# Substitutions in a minibinder against CutA

The target is the divalent-cation tolerance protein CutA from Burkholderiales.

Target sequence: MDDDVLLVMTNVPNLTVAKTVSRYLVGQGMAACVNIQPGVKSYYRWEGVIRQANETTLLVKTTRERYADVEAAIKALSPYDLPEIVALPVEQGLPAYLEWVRAETRAVTVIQTKK

Starting minibinder: RREQERLERELAAANERFEALRERFRRSGGRFASPEDKREARRLLAEFKRLYDAFGGPDVDELFADANLDDDRDLFDSAWAMAVLAVLMMLANQ

Predicted complex (target, then binder):
């Protein structure tokens, strides 16, 4: 369903980027809520080398309808060359909360006066 | 209109300077390659903020409240965030 609720996860390097992404996503109606979780230690292999990073995780509550917009916004706002972006379908949740997420992310139709 | 076109040219020029800085920053492993590059990052952050404000951007001071601008990564990421915000505000004005 296009209005299925998704949890989108991404990492950014610090609170400034995290707040910038979060404010943009919520302000544009692309996410109902973004949780910012600082203090994440990441280990990963990149170009044959094990690397470490201090990161901030974003938990983005959105819908399938808006995922492409969320992905594009994160790609534009993240300073990473390959930002980590994954989406998980929300299998169950409090119905009123899920409906709130759908309502806050529903695409707005611009009503134009016809002449 | 002349003012809008001038601001757009200034933003394009600032973005070219920042792309060059970004490439050097990346090649240096997430640090500024020289004190001159760090000074350039500070100039670009201020220039992007000025352009953002000139395009009518709402206040963004809270976004940067936790940044440590003496830290290379924080300064670079702040300039990056401001650059993208300035572009988005320019596009909203078109």
């Amino acid at each position: 369903m296009d209005d299925d609720v998704l949890l989108v996860m991404t990492n950014v390097p610090n609170l400034t980027v995290a707040k910038t992404v979060s404010r943009y996503l919520v302000g544009q109606g692309m996410a109902a809520c973004v949780n910012i979780q600082p203090g994440v230690k990441s280990y990963y292999r990149w170009e044959g080398v094990i690397r470490q990073a201090n990161e901030t995780t974003l938990l983005v509550k959105t819908t399938r309808e808006r995922y492409a917009d969320v992905e594009a916004a994160i790609k534009a706002l993240s300073p990473y060359d390959l930002p980590e972006i994954v989406a998980l379908p929300v299998e169950q949740g409090l119905p009123a909360y899920l409906e709130w997420v759908r309502a806050e992310t529903r695409a707005v139709t611009v009503i134009q006066t016809k002449k | 209109r002349r003012e809008q076109e001038r601001l757009e040219r200034e933003l394009a020029a600032a973005n070219e300077r920042f792309e060059a800085l970004r490439e050097r920053f990346r090649r240096s492993g997430g640090r500024f390659a020289s004190p001159e590059d760090k000074r350039e990052a500070r100039r670009l952050l201020a220039e992007f903020k000025r352009l953002y404000d000139a395009f009518g951007g709402p206040d963004v001071d809270e976004l940067f409240a936790d940044a440590n601008l003496d830290d290379d990564r924080d300064l670079f990421d702040s300039a990056w965030a401001m650059a993208v915000l300035a572009v988005l505000m320019m596009l909203a004005n078109q």

All structures and binding outcomes here come from computational prediction, not from measurement.

## Asp66Ile

The binder's Asp66, in a loop, rests against the target's Leu15 and forms a salt bridge with its Lys19. With isoleucine here, the candidate is predicted to bind much more weakly than the starting design. It has no reliable modelled pose. Isoleucine could plausibly pack against a leucine but cannot pair with a lysine, so the lost charge is a likely cause.

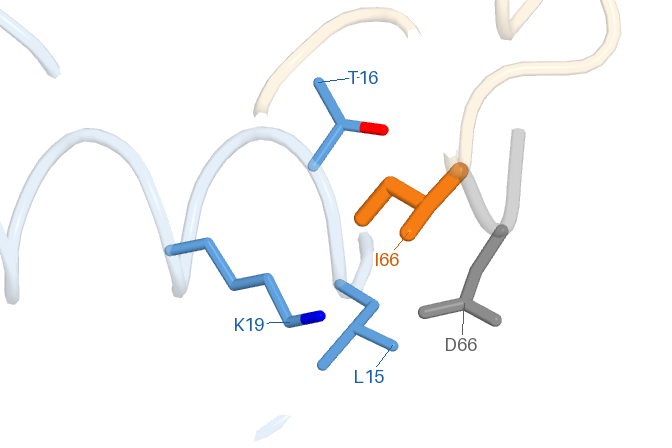
Asp66Ile beside target Leu15, Thr16 and Lys19, with the old side chain gray, the new one orange and the target's residues blue. These views use one predicted model apiece and draw its polar contacts as dashes; the text counts only contacts that most of the models share.

## Asp74Ser

Asp74, in the binder's fourth helix, only grazes the target's Asn14. Serine is expected to reduce affinity sharply, and the binder can no longer be placed with confidence. So faint a contact does not explain the size of the loss.

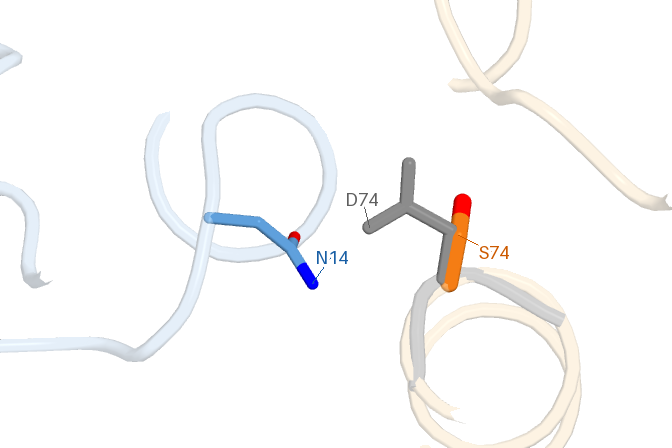
Asp74Ser near target Asn14.

## Leu85Tyr

Further along that helix, Leu85 packs against the target's Thr20. The tyrosine candidate is predicted to bind far more weakly. Its position on the target is uncertain, but a rigid ring with a polar tip may fit poorly where leucine meets the target's helix.

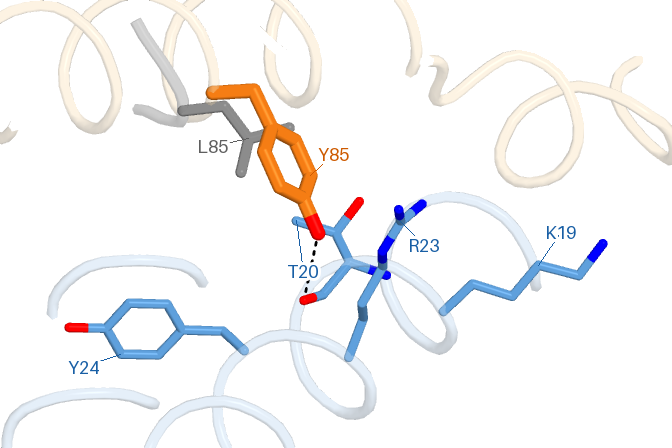
Leu85Tyr with target Lys19, Thr20, Arg23 and Tyr24.

## Asp77Gln

The binder's Asp77, also in the fourth helix, lies against the target's Pro13 and Val17 and hydrogen-bonds to its Asn14. A large drop in affinity is expected with glutamine, and no dependable pose emerges. The longer, flexible side chain may disturb the hydrogen bond without offering enough packing in return. The starting design remains the best design so far.

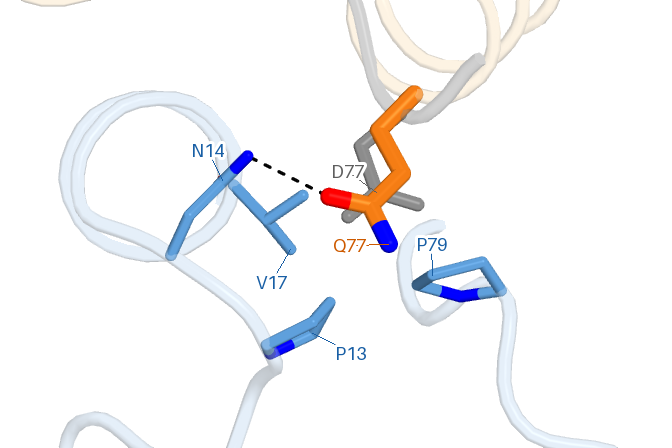
Asp77Gln with target Pro13, Asn14, Val17 and Pro79.

## Trp80His

Trp80, in the binder's fourth helix, hydrogen-bonds to the backbone of the target's Leu77 and Ser78 and packs against its Ser78 and Pro79. Histidine is predicted to make the design bind much more tightly.

His80 still touches the target's Pro79 and now bonds to the backbone of its Ala76 and Ser78. Elsewhere, the binder's Leu85 gains contact with the target's Leu77, while the binder's Arg22 loses a salt bridge to the target's Asp81. A smaller ring that can still donate hydrogen bonds may sit more comfortably where the target's helix ends and leaves backbone carbonyls available. Trp80His is carried forward in the best design so far.

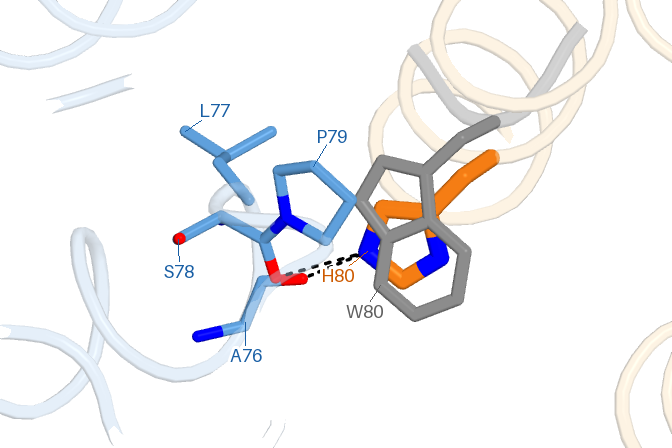
Trp80His with target Ala76, Leu77, Ser78 and Pro79.

## Phe64Ile and Ala65Ser

In the binder's third helix, Phe64 packs against the target's Thr16, and Ala65 just brushes its Lys19. Together, isoleucine and serine are expected to reduce affinity greatly. The model gives no trustworthy arrangement of the complex. Losing the aromatic surface could matter, and both new residues favor helices less than the old ones, but their effects cannot be separated.

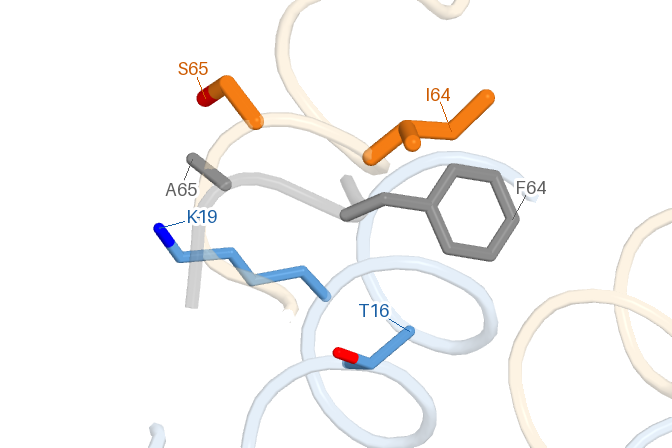
Phe64Ile and Ala65Ser near target Thr16 and Lys19.

## Val60Phe

Val60, in a binder loop, makes only glancing contact with the target's Arg23. With phenylalanine, predicted binding is far weaker and the pose is unresolved. The ring might disrupt the neighboring stretch of binder that grips the target's helix, though the contacts do not establish this.

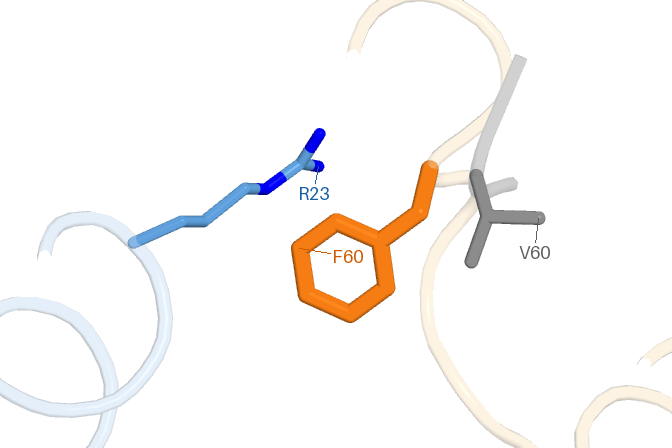
Val60Phe near target Arg23.

## Arg26Lys and His80Phe

In the best design so far, Arg26 of the first helix scarcely reaches the target's Asp81. His80 bonds to the backbone of the target's Ala76 and Ser78 and rests on its Pro79. The candidate with lysine and phenylalanine is predicted to bind much more weakly.

The binder's Lys26 and Arg22 both form salt bridges with the target's Asp81. Phe80 packs against the target's Leu77, Ser78 and Pro79 but loses the hydrogen bonds, and the binder's Leu85 leaves the target's Leu77. Covering backbone carbonyls with a nonpolar ring is a plausible cost, although neither substitution is tested alone.

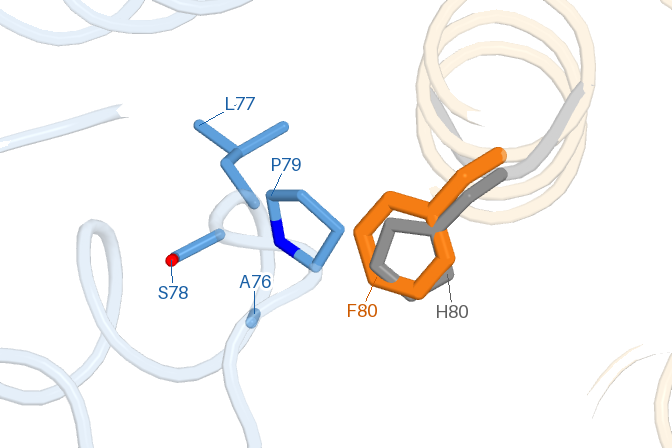
His80Phe with target Ala76, Leu77, Ser78 and Pro79.

## Asp71Asn and Asp77Tyr

The binder's Asp71, in a loop, has no lasting contact with the target. Its Asp77 at this stage hydrogen-bonds to the target's Asn14 and touches Pro79. This pair of substitutions is expected to enhance affinity greatly.

Asn71 also makes no steady contact, whereas Tyr77 gives up the hydrogen bond and packs against the target's Pro13, Val17 and Pro79. The binder's Arg22 regains its salt bridge to the target's Asp81, and its Arg73 and His80 gain bonds to the backbone of target Pro13 and Leu77, respectively. The binder's His80 and Val84 lose their contacts with the target's Ala76, and Leu85 loses its contact with the target's Leu77.

A broad aromatic ring probably covers this nonpolar patch better than aspartate or glutamine can. Asp71Asn may contribute too, so the credit belongs to the pair. Both join His80 in the best design so far.

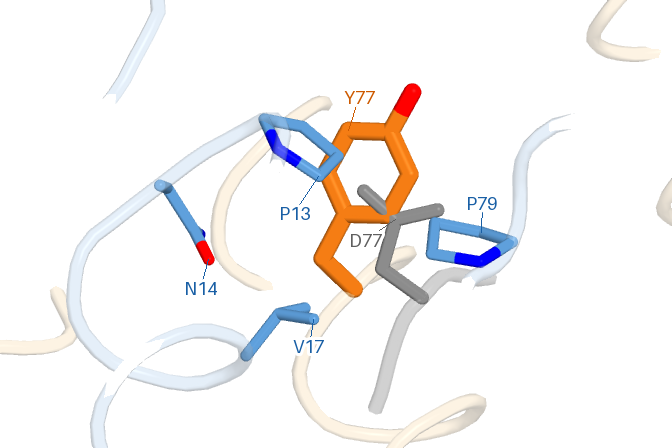
Asp77Tyr with target Pro13, Asn14, Val17 and Pro79.

## Ala67Asp and Arg73Gln

Ala67, in a binder loop, lightly touches the target's Thr16, and Arg73, in the fourth helix, bonds to the backbone of the target's Pro13. With aspartate and glutamine in their places, the design is predicted to bind far more weakly.

Asp67 hydrogen-bonds to the target's Thr16, while Gln73 loses the backbone bond and merely skims the target's Asn14. The binder's Glu62 loses its salt bridge to the target's Lys19, and the backbone bond of the binder's Leu63 shifts from Thr16 to Lys19. The new bond may come at the price of an unsettled third helix, but either substitution could be responsible.

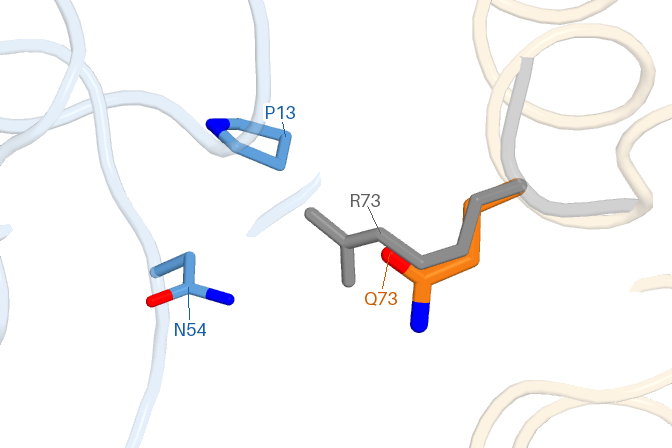
Arg73Gln with target Pro13 and Asn54.

## Glu23Arg and Glu62Asp

Glu23, in the binder's first helix, has no regular partner on the target. Glu62, in the third helix, engages the target's Lys19 through both a backbone hydrogen bond and a salt bridge. Predicted affinity is essentially unchanged by the two substitutions.

The binder's new Arg23 forms no stable contact. Asp62 keeps the backbone bond, and its salt bridge goes to the target's Arg23 instead. With two basic residues nearby, the shorter acid apparently finds an equivalent partner. Neither substitution is kept.

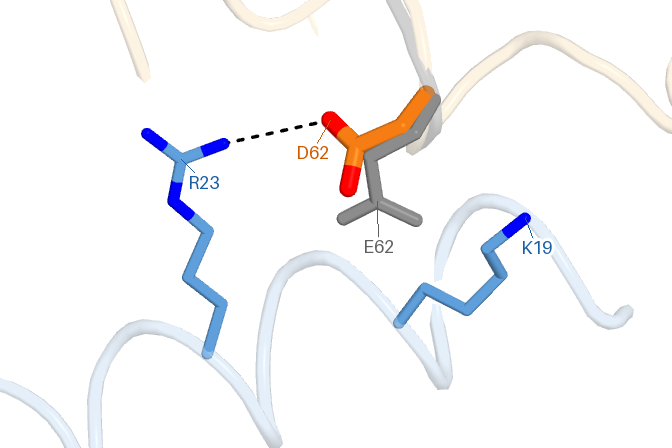
Glu62Asp with target Lys19 and Arg23.

## Glu62Leu

The binder's Glu62, with its backbone bond and salt bridge to the target's Lys19, now becomes leucine. This is expected to reduce affinity severely, and no convincing pose remains. Since aspartate is tolerated and leucine is not, negative charge seems to matter more here than side-chain length.

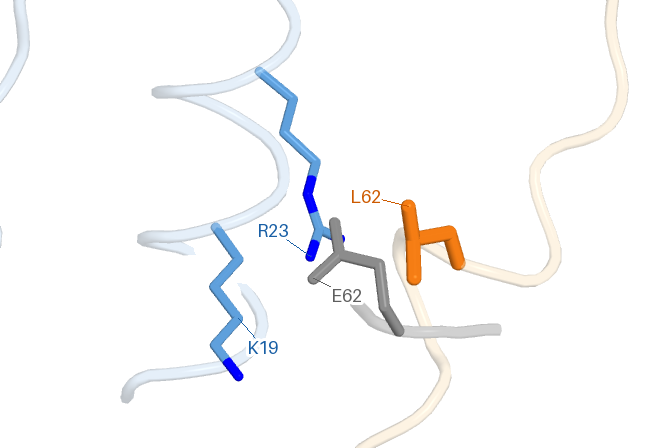
Glu62Leu with target Lys19 and Arg23.

## Ala92Gln

Ala92, near the end of the binder's fourth helix, makes no sustained contact with the target. The glutamine candidate is predicted to bind about as tightly as the best design so far. Gln92 finds no partner either, which fits a position outside the interface, and alanine stays.

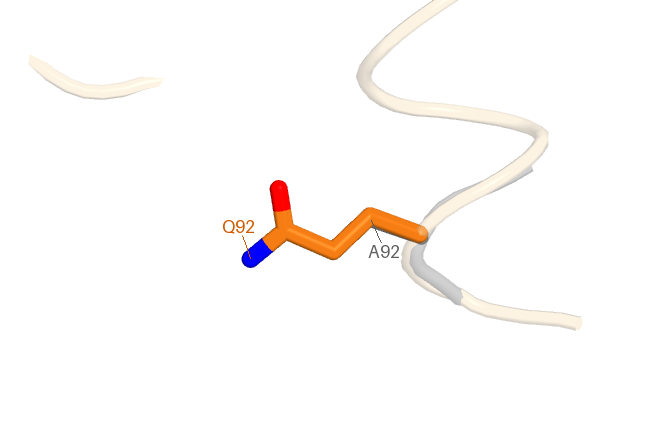
Ala92Gln, with no target residue close enough to be drawn.

## Glu23Arg

The binder's Glu23, which lacks a steady target contact, is replaced on its own. No appreciable change in affinity is expected. The arginine again stays clear of the target, and the substitution is not adopted. This also supports reading Glu62Asp as neutral in the earlier pair.

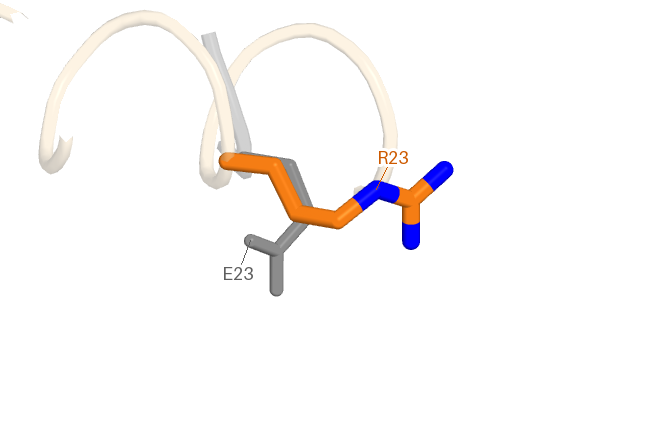
Glu23Arg, with no target residue near enough to appear.

## Ala67Asn

The binder's Ala67, in marginal contact with the target's Thr16, becomes asparagine. This candidate is predicted to bind more weakly, although Asn67 gains a hydrogen bond to Thr16. Aspartate makes that bond too, also in a less favorable candidate. The bond may not repay the cost of stripping water from a polar group or adjusting the loop.

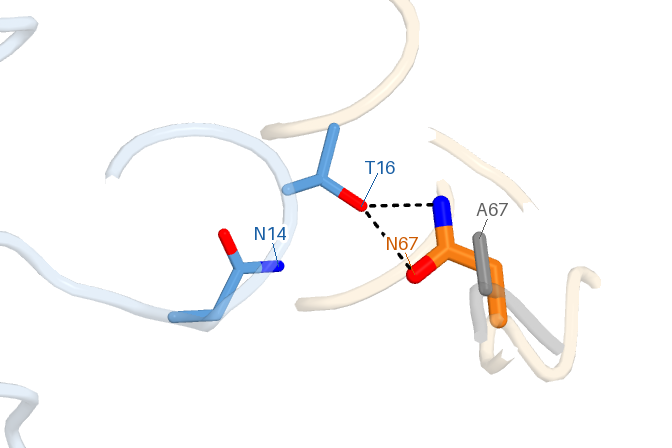
Ala67Asn with target Asn14 and Thr16.

## Asp53Glu

Asp53, in the binder's second helix, has no persistent contact with the target. Lengthening it to glutamate is expected to reduce affinity. Glu53 gains no partner, and the only new contact is between the binder's Ala81 and the target's Thr20. The contacts leave this loss unexplained.

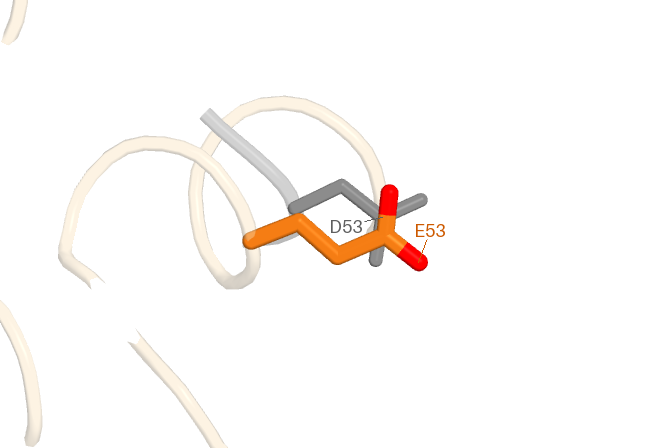
Asp53Glu, with no target residue within drawing range.

## Ser78Asp and Ala81Leu

In the binder's fourth helix, Ser78 sits at the edge of the target's Thr16, and Ala81 grazes its Thr16 and Thr20. The combination of aspartate and leucine is predicted to bind much more weakly.

Asp78 hydrogen-bonds to the target's Asn14 and Thr16 and packs against the latter, while Leu81 packs against its Thr16, Val17 and Thr20. However, the binder loses three contacts: Arg26 with target Asp81, Leu63's backbone bond with target Thr16, and Tyr77 with target Val17. One or both larger side chains may wedge the surfaces apart.

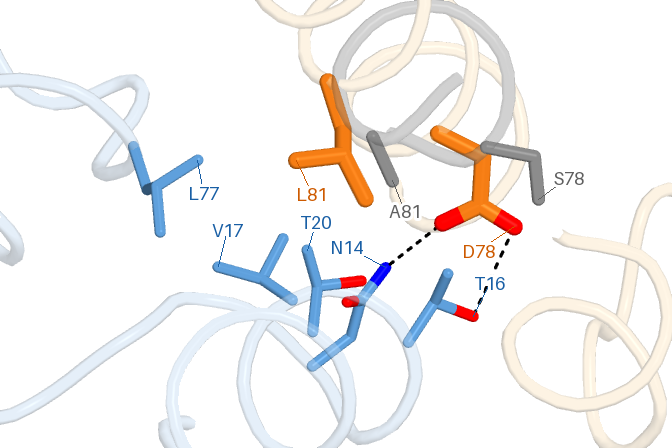
Ala81Leu and Ser78Asp with target Asn14, Thr16, Val17, Thr20 and Leu77.

## Ser78Ala

The binder's Ser78, only just in contact with the target's Thr16, loses its hydroxyl. Weaker binding is predicted. Ala78 keeps the same faint contact, but the salt bridge between the binder's Arg26 and the target's Asp81 disappears. Serine may help position the helix, though the local contacts do not show how.

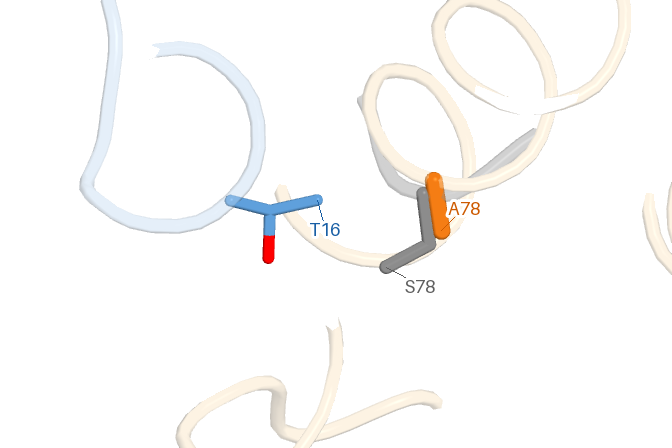
Ser78Ala near target Thr16.

## The final design

The best design overall carries Asp71Asn, Asp77Tyr and Trp80His. It is predicted to bind much more tightly than the starting design, and its interface is modelled with confidence.

Final sequence: RREQERLERELAAANERFEALRERFRRSGGRFASPEDKREARRLLAEFKRLYDAFGGPDVDELFADANLDNDRDLFYSAHAMAVLAVLMMLANQ

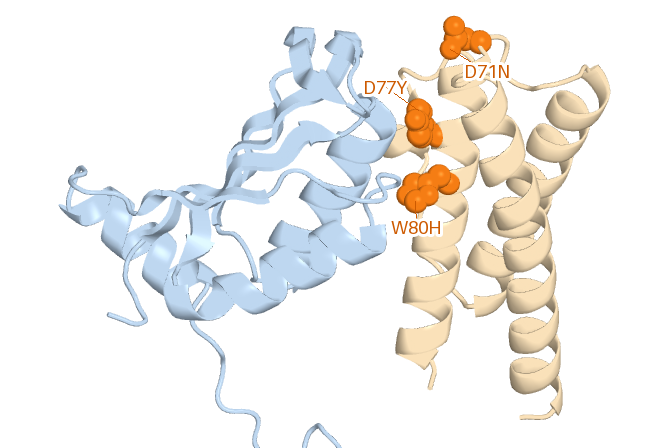
The whole final complex, with the target pale blue, the binder pale orange and the side chains that differ from the start as orange spheres.

## What the predictions favor against CutA

Beside the target's Lys19 and Arg23, the predictions favor acidic residues: aspartate at binder position 66 and either glutamate or aspartate at 62. The binder's Asp59, Glu62 and Leu63 add backbone hydrogen bonds along this target helix. Its Leu63, Phe64, Leu85 and Leu88 provide nonpolar packing on the face running from the target's Thr16 to Tyr24.

Against the target's Pro13, Val17 and Pro79, the favored residue is tyrosine at binder position 77, seen only together with Asn71. At binder position 80, a compact ring that can hydrogen-bond to the target's backbone is preferred, with histidine the best of those tried. The binder's Arg73 bonds to the backbone of target Pro13, its Arg22 and Arg26 pair with target Asp81, and its Val84 and Leu88 cover target Leu77, though none of these is varied alone.

The predictions disfavor hydrophobic replacements for the acids at binder positions 62 and 66, and aromatic rings in place of Val60 or Leu85. They favor keeping the binder's Ala67, Ser78 and Ala81 near the target's Thr16, since candidates with larger residues there add contacts yet lose predicted affinity. Binder positions 23 and 92 tolerate the substitutions tried, but Asp53 and Asp74 show that a residue with little or no target contact is not always free to change.